The starting design is a nanobody modelled against the UPF0235 protein DCP13_02070 from Candidatus Azambacteria, where it lies across several strands and their adjoining loops.

Target sequence: MIIIVNLHPGAKTEEIIHQGGHMLKIKVKAPAKRGLANKALMKLLARHFNIDAALIKIKQGRNRRNKILEIPDNHGAEFAG

Starting nanobody: QLQLVESGGGLVQPGGSLRLSCEASGFILALYNNGWYRQAPGKQRELVAFIFETGDTYYADSVKGRFTISRDNAKNTVYLQMNSLRPEDTAIYYCAAFGGVGGYPYDYWGKGTPVTVSS

Here is the predicted structure of the unmutated complex.
Amino acid sequence: MIIIVNLHPGAKTEEIIHQGGHMLKIKVKAPAKRGLANKALMKLLARHFNIDAALIKIKQGRNRRNKILEIPDNHGAEFAG
Amino acid sequence: QLQLVESGGGLVQPGGSLRLSCEASGFILALYNNGWYRQAPGKQRELVAFIFETGDTYYADSVKGRFTISRDNAKNTVYLQMNSLRPEDTAIYYCAAFGGVGGYPYDYWGKGTPVTVSS
Repeated sequence: MIIIVNLHPGAKTEEIIHQGGHMLKIKVKAPAKRGLANKALMKLLARHFNIDAALIKIKQGRNRRNKILEIPDNHGAEFAG
Repeated sequence: QLQLVESGGGLVQPGGSLRLSCEASGFILALYNNGWYRQAPGKQRELVAFIFETGDTYYADSVKGRFTISRDNAKNTVYLQMNSLRPEDTAIYYCAAFGGVGGYPYDYWGKGTPVTVSS
């Protein structure tokens, strides 16, 4: 399934905010450089969905705040409603 | 009242075209991230096309090159131009708006417009 991430690096706290439509606003403490924010993002999402981080694929926006990711389809219920 | 209203769905032959419209009332659509989703019978709702408040776009692999999302800010409307339609595109199509970085935090959904692609 496709999820949409609006990433905010260098935040004071780590946070996941559900915005509907499989869209997440995500704050990470890691800075927006040398892939550090992306590594923190992948670790956070792996914990949140209880999946192996290797199953999370960046489809678009690797170097942008707005990212399109793909995860296994069995998590659609977490976005229902 | 805040709402999204889809129109433009219908029955079309394979290879045909349709243009879906989604007009927002009670809020400024351009301040939101906007998406078209579809749900076929017995399947989960899936993202078809997305336009961020920044203007960046995304398309599902199954529709890339055939579908185009666009926005007309003067009409407070987002569109989905669907070309080269296939039977696999048969679904109910939903318009949605989601709060951007500085926008309103809630989501809005239309009630959907059916599209049938059949001989």

All structures, and the effect of every substitution, come from computed predictions rather than measurements. Residues are numbered sequentially along each chain, not by an antibody scheme.

The binder's Leu47, Phe50 and Phe52 gather around target Ile4, with Phe52 and Tyr58 covering target Ile68. Nearby, binder Asp61 forms a salt bridge with target Lys59. At a second patch, binder Asn33 rests on target Met23, binder Tyr37 hydrogen-bonds to the backbone of target Gly21, and CDR3 lies against the same turn.

The first mutant, F98I, replaces a CDR3 phenylalanine that lies on target Gly20 and Gly21. It is predicted to strengthen binding greatly and becomes the template, the best design so far, on which subsequent mutants are built and judged. Ile98 contacts target Gln19, Gly20 and Met23, suggesting that a branched aliphatic side chain fits beside this turn better than a flat ring.

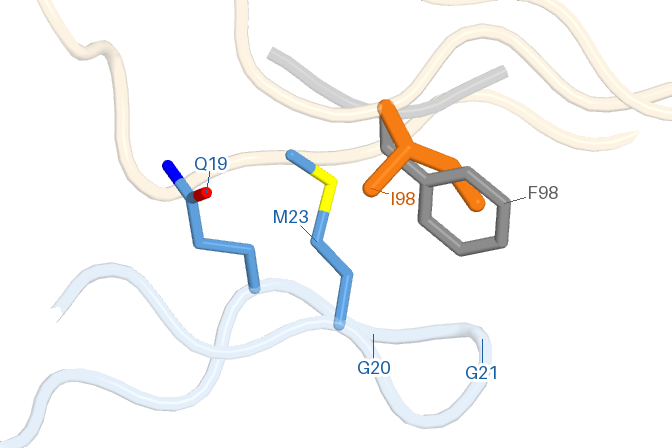
F98I is shown with the old side chain in gray, the new one in orange, and target Gln19, Gly20, Gly21 and Met23 in blue. Throughout, dashed lines are the polar contacts of just the one model drawn; the text follows the consensus of the predictions, so the two can differ.

T57I alters a CDR2 residue whose backbone hydrogen-bonds to target Gln60. The mutant ranks about level with the template and is not kept. The bond persists, as expected of a contact made by the main chain.

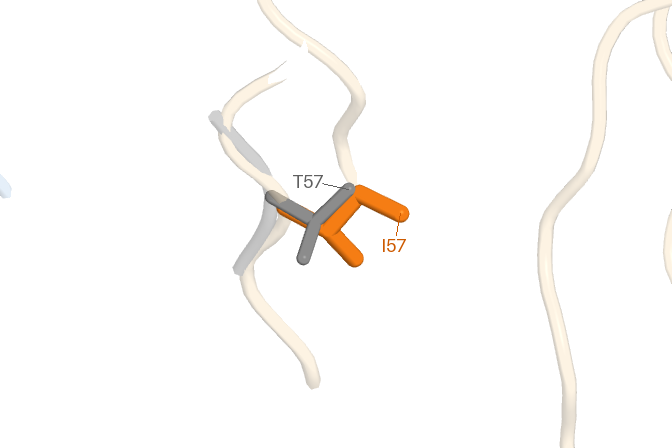
T57I is shown with no target residue close enough to be drawn.

F52T puts threonine in place of the CDR2 ring that contacts target Ile4, Asn66 and Ile68. It scores far below the template. No reliable binding pose emerges, but threonine is probably too small to cover the two target isoleucines.

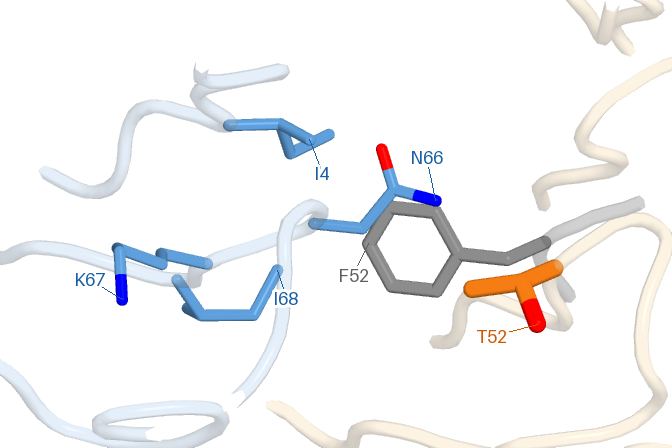
F52T is shown beside target Ile4, Asn66, Lys67 and Ile68.

F52Q+P105T exchanges the same ring for glutamine and alters a CDR3 proline that grazes target Gln19. The calculation strongly disfavors the pair and again cannot place the binder with confidence. Loss of the hydrophobic ring is a plausible cause, although the two effects are not separated.

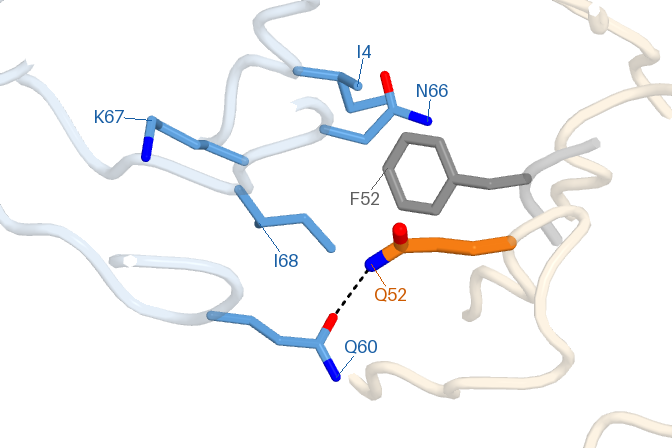
F52Q is shown with target Ile4, Gln60, Asn66, Lys67 and Ile68.

Y58I+I98Y changes both patches: in the template, Tyr58 meets target Ile2, Gln60 and Ile68, while Ile98 meets target Gln19, Gly20 and Met23. This mutant ranks far worse. Its pose is too uncertain to interpret, and either lost aromatic surface at binder position 58 or added bulk at 98 could be responsible.

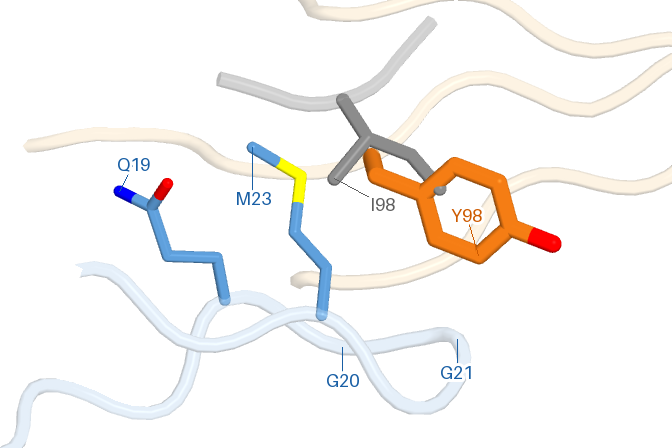
I98Y is shown against target Gln19, Gly20, Gly21 and Met23.

P105A replaces only the proline that skims target Gln19. Predicted binding is essentially unchanged, and the template stays. Ala105 makes an equally marginal contact with target His18, so the proline ring seems to contribute little.

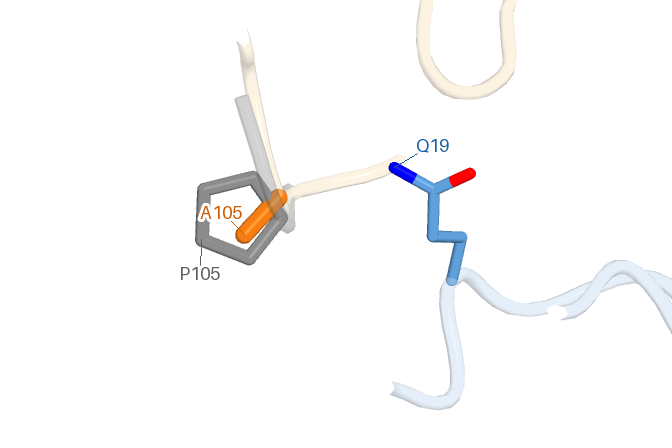
P105A is shown near target Gln19.

D56Q+T57I replaces Asp56, which forms a salt bridge with target Arg64, and Thr57, whose backbone bonds to target Gln60. The pair is predicted to stabilize the complex, and both substitutions enter the template. Gln56 lies against target Gln60 and hydrogen-bonds both to it and to the backbone of target Asn66, while Ile57 keeps the main-chain bond. Because T57I alone was neutral, the gain probably comes from glutamine, whose longer side chain can both donate and accept hydrogen bonds.

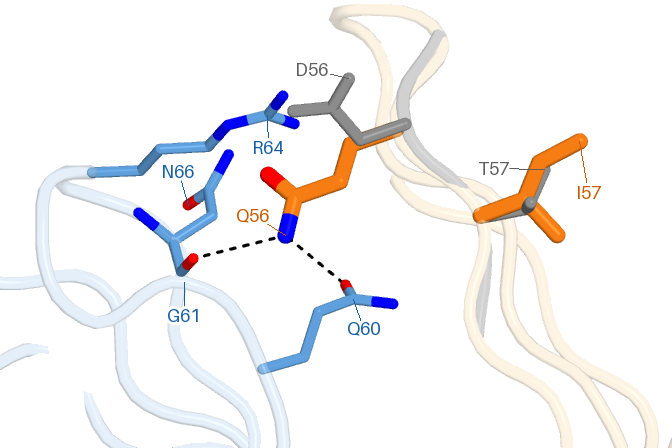
D56Q+T57I is shown with target Gln60, Gly61, Arg64 and Asn66.

Y58M substitutes a flexible chain for the ring that sits on target Ile2, Gln60 and Ile68. It is predicted to weaken binding sharply. Met58 contacts target Gln60, Asn66, Lys67 and Ile68 but not Ile2. Binder Gln56 and Ile57 lose their hydrogen bonds to target Gln60, and binder Phe52 leaves target Ile68. New contacts, from binder Phe50 to target Met23 and from the binder's Tyr59 backbone to target Gln60, apparently do not compensate. The tyrosine may therefore help hold CDR2 in register.

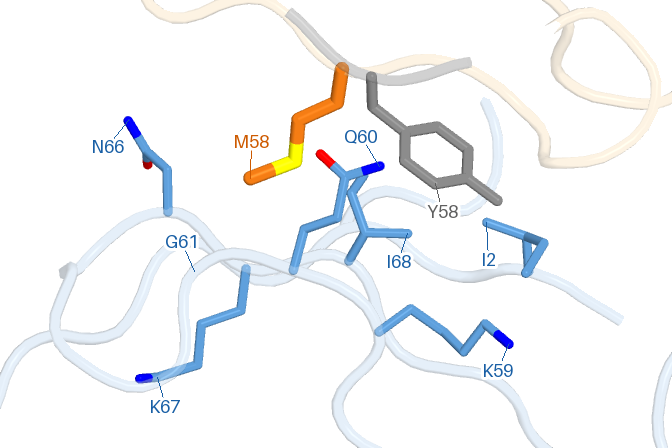
Y58M is shown among target residues including Ile2, Gln60, Asn66, Lys67 and Ile68.

N33S+I98F shortens the CDR1 residue resting on target Met23 and restores phenylalanine where Ile98 touches target Gln19, Gly20 and Met23. The mutant scores below the template. Ser33 has no consistent target contact, and Phe98 reaches target Gly20, Gly21 and Met23 but not Gln19. The result agrees with the earlier preference for isoleucine, leaving the effect of N33S unresolved.

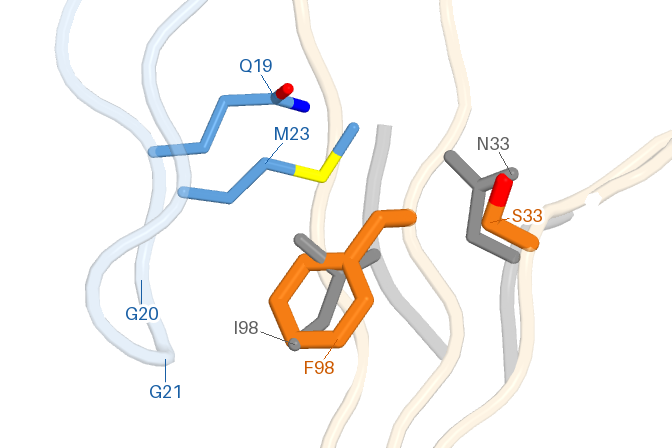
N33S+I98F is shown with target Gln19, Gly20, Gly21 and Met23.

D107S changes a CDR3 aspartate in light contact with target Gln19, Gly20 and Gly21. It is favored by the calculation and is carried forward. Ser107 only brushes target Gln19 and Gly20, so the contacts do not explain the gain. A small, neutral group may be easier to accommodate beside the turn.

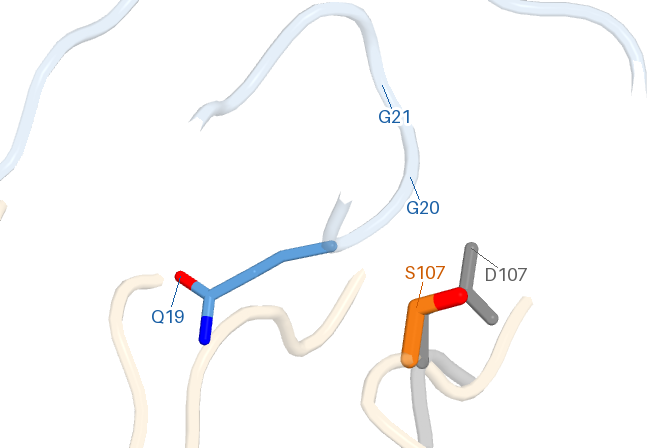
D107S is shown next to target Gln19, Gly20 and Gly21.

F52Y+I57V adds a hydroxyl to the ring on target Ile4, Asn66 and Ile68, and trims the residue whose backbone bonds to target Gln60. The combination is predicted to destabilize the complex substantially. Both positions keep their contacts, and Tyr52 adds a hydrogen bond to the backbone of target Lys67, but binder Gln56 no longer rests against target Gln60. Burying the hydroxyl may cost more than its bond returns, though a contribution from I57V cannot be excluded.

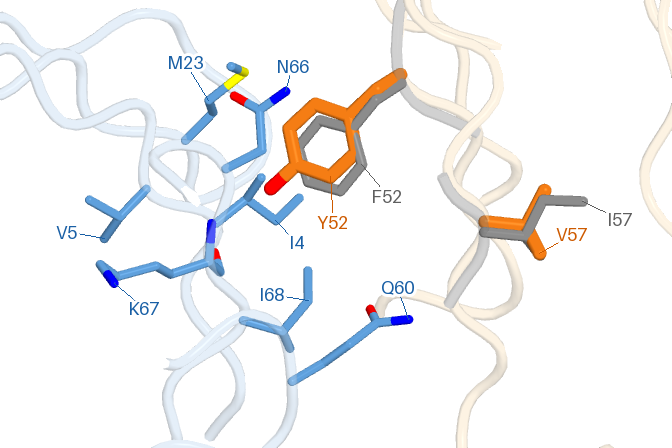
F52Y+I57V is shown with target residues including Ile4, Gln60, Asn66, Lys67 and Ile68.

Y58L replaces the tyrosine, which in the current template covers target Ile2 and Ile68. It ranks far worse. Leu58 reaches only target Ile68, and two hydrogen bonds disappear: binder Gln56 to target Asn66, and binder Ile57 to target Gln60. As with methionine, hydrophobicity without the ring's reach seems insufficient to support the neighboring bonds.

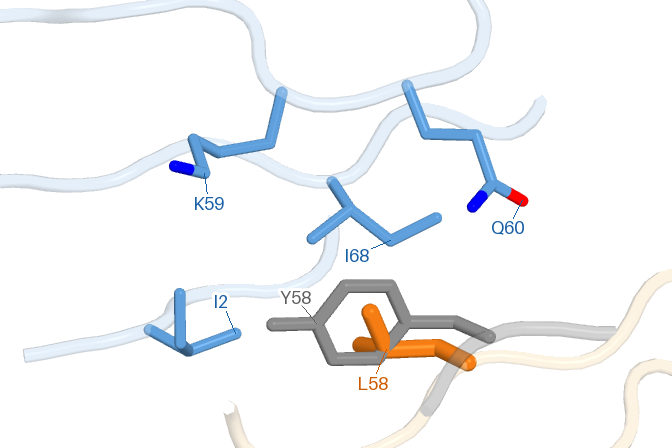
Y58L is shown beside target Ile2, Lys59, Gln60 and Ile68.

G99L adds a side chain to a CDR3 glycine that just reaches target Gln19. Predicted binding is much weaker. Leu99 gains no real contact, while binder Ile98 loses its hold on target Gly20. Glycine's small size or backbone freedom may be needed to seat its neighbor.

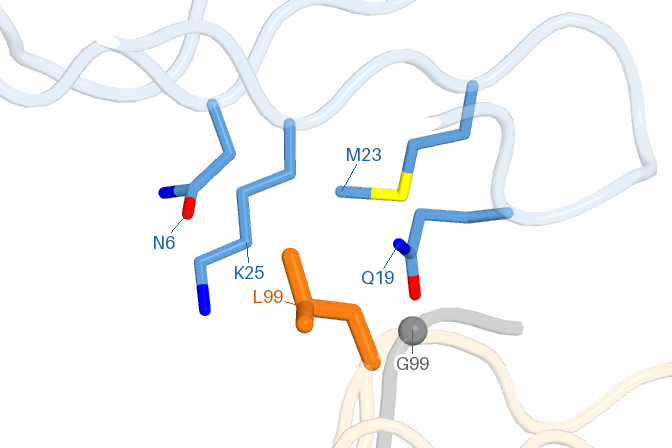
G99L is shown with target Asn6, Gln19, Met23 and Lys25.

T54F+I98Q alters a CDR2 threonine at the fringe of target Asn66, along with the isoleucine on target Gln19, Gly20 and Met23. The mutant is strongly disfavored by the calculation. Phe54 finds no stable partner, and Gln98 contacts only target Gly20, hydrogen-bonding to its backbone. Binder Tyr37 shifts from target Gly21 to His22, binder Arg45 gains a bond to the backbone of target Ala80, and binder Gln56 loses its bond to target Asn66. Reduced nonpolar packing at position 98 could underlie this rearrangement, but neither substitution is tested alone.

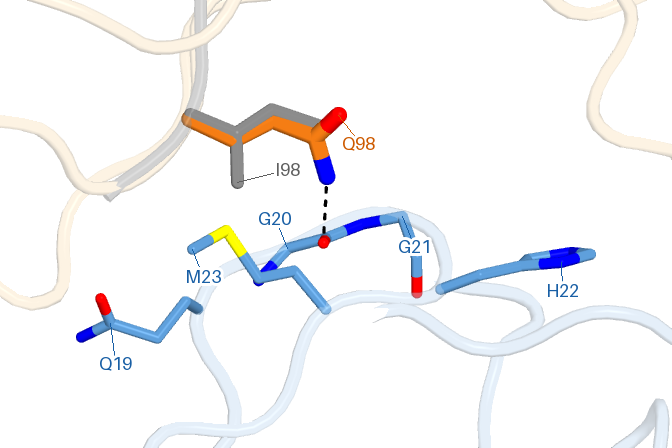
I98Q is shown against target Gln19 through Met23.

S107Q lengthens the serine that brushes target Gln19 and Gly20. It scores below the template. Gln107 adds only a faint contact with target Gly21, as aspartate did. Since glutamine is uncharged, the preference for serine may reflect size more than charge.

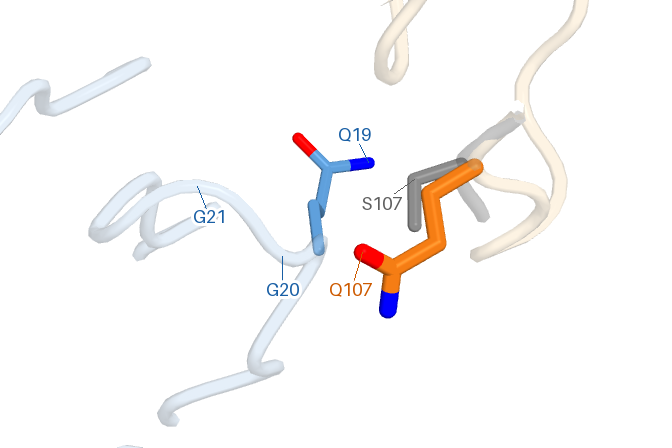
S107Q is shown near target Gln19, Gly20 and Gly21.

Y106L+S107L replaces that serine together with Tyr106, which lies on target Ile17 and Gln19. The pair is predicted to weaken binding. Both leucines make only glancing contacts, and binder Ile98 comes away from target Gly20. Loss of the ring and extra bulk at position 107 may each contribute.

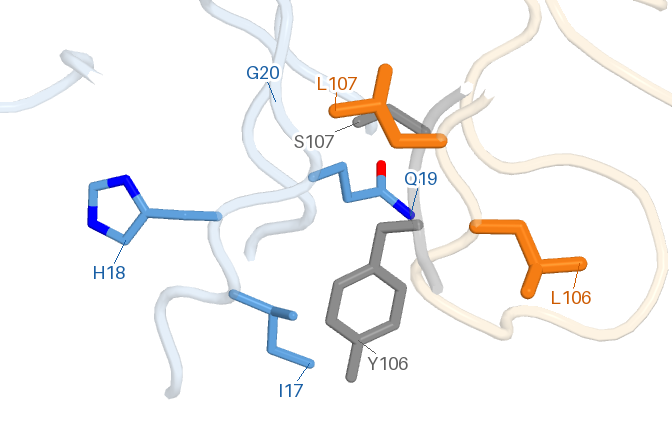
Y106L+S107L is shown with target Ile17, His18, Gln19 and Gly20.

The best design of the series carries D56Q+T57I+F98I+D107S. It ranks far better than the starting nanobody, and its interface is predicted with confidence.

Final nanobody: QLQLVESGGGLVQPGGSLRLSCEASGFILALYNNGWYRQAPGKQRELVAFIFETGQIYYADSVKGRFTISRDNAKNTVYLQMNSLRPEDTAIYYCAAIGGVGGYPYSYWGKGTPVTVSS

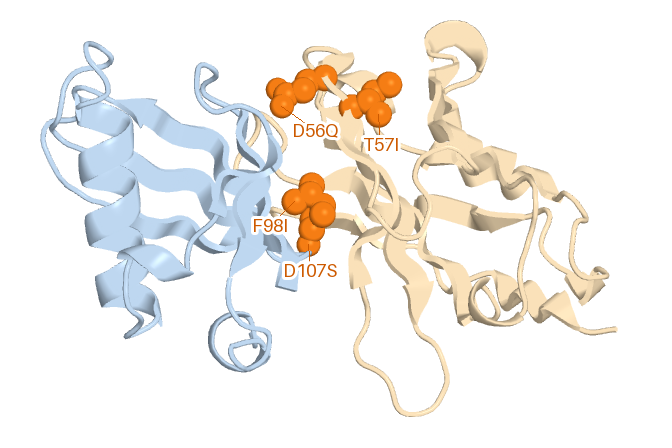
The whole final complex is shown with the target in pale blue, the binder in pale orange, and side chains that differ from the start as orange spheres.

Against this target, the predictions favor a binder that covers two patches. On the strand surface formed by target Ile2, Ile4 and Ile68, they favor the binder's aromatic Phe52 and Tyr58, accompanied by Leu47 and Phe50. Polar contacts border this patch: binder Gln56 bonds to target Gln60 and Asn66, the backbone of binder residue 57 (threonine or isoleucine) bonds to target Gln60, and binder Asp61 pairs with target Lys59. Along target Ile17 to Met23, the preferred CDR3 has a branched aliphatic Ile98, glycine at 99, a small neutral Ser107 and probably an aromatic Tyr106, with binder Asn33, Tyr37 and Trp109 completing the contact. Binder position 105 tolerates alanine. The predictions argue against small or polar replacements at binder position 52, non-aromatic residues at 58, aromatic or polar residues at 98, and bulk at 99 or 107, although some of these preferences rest on double mutants.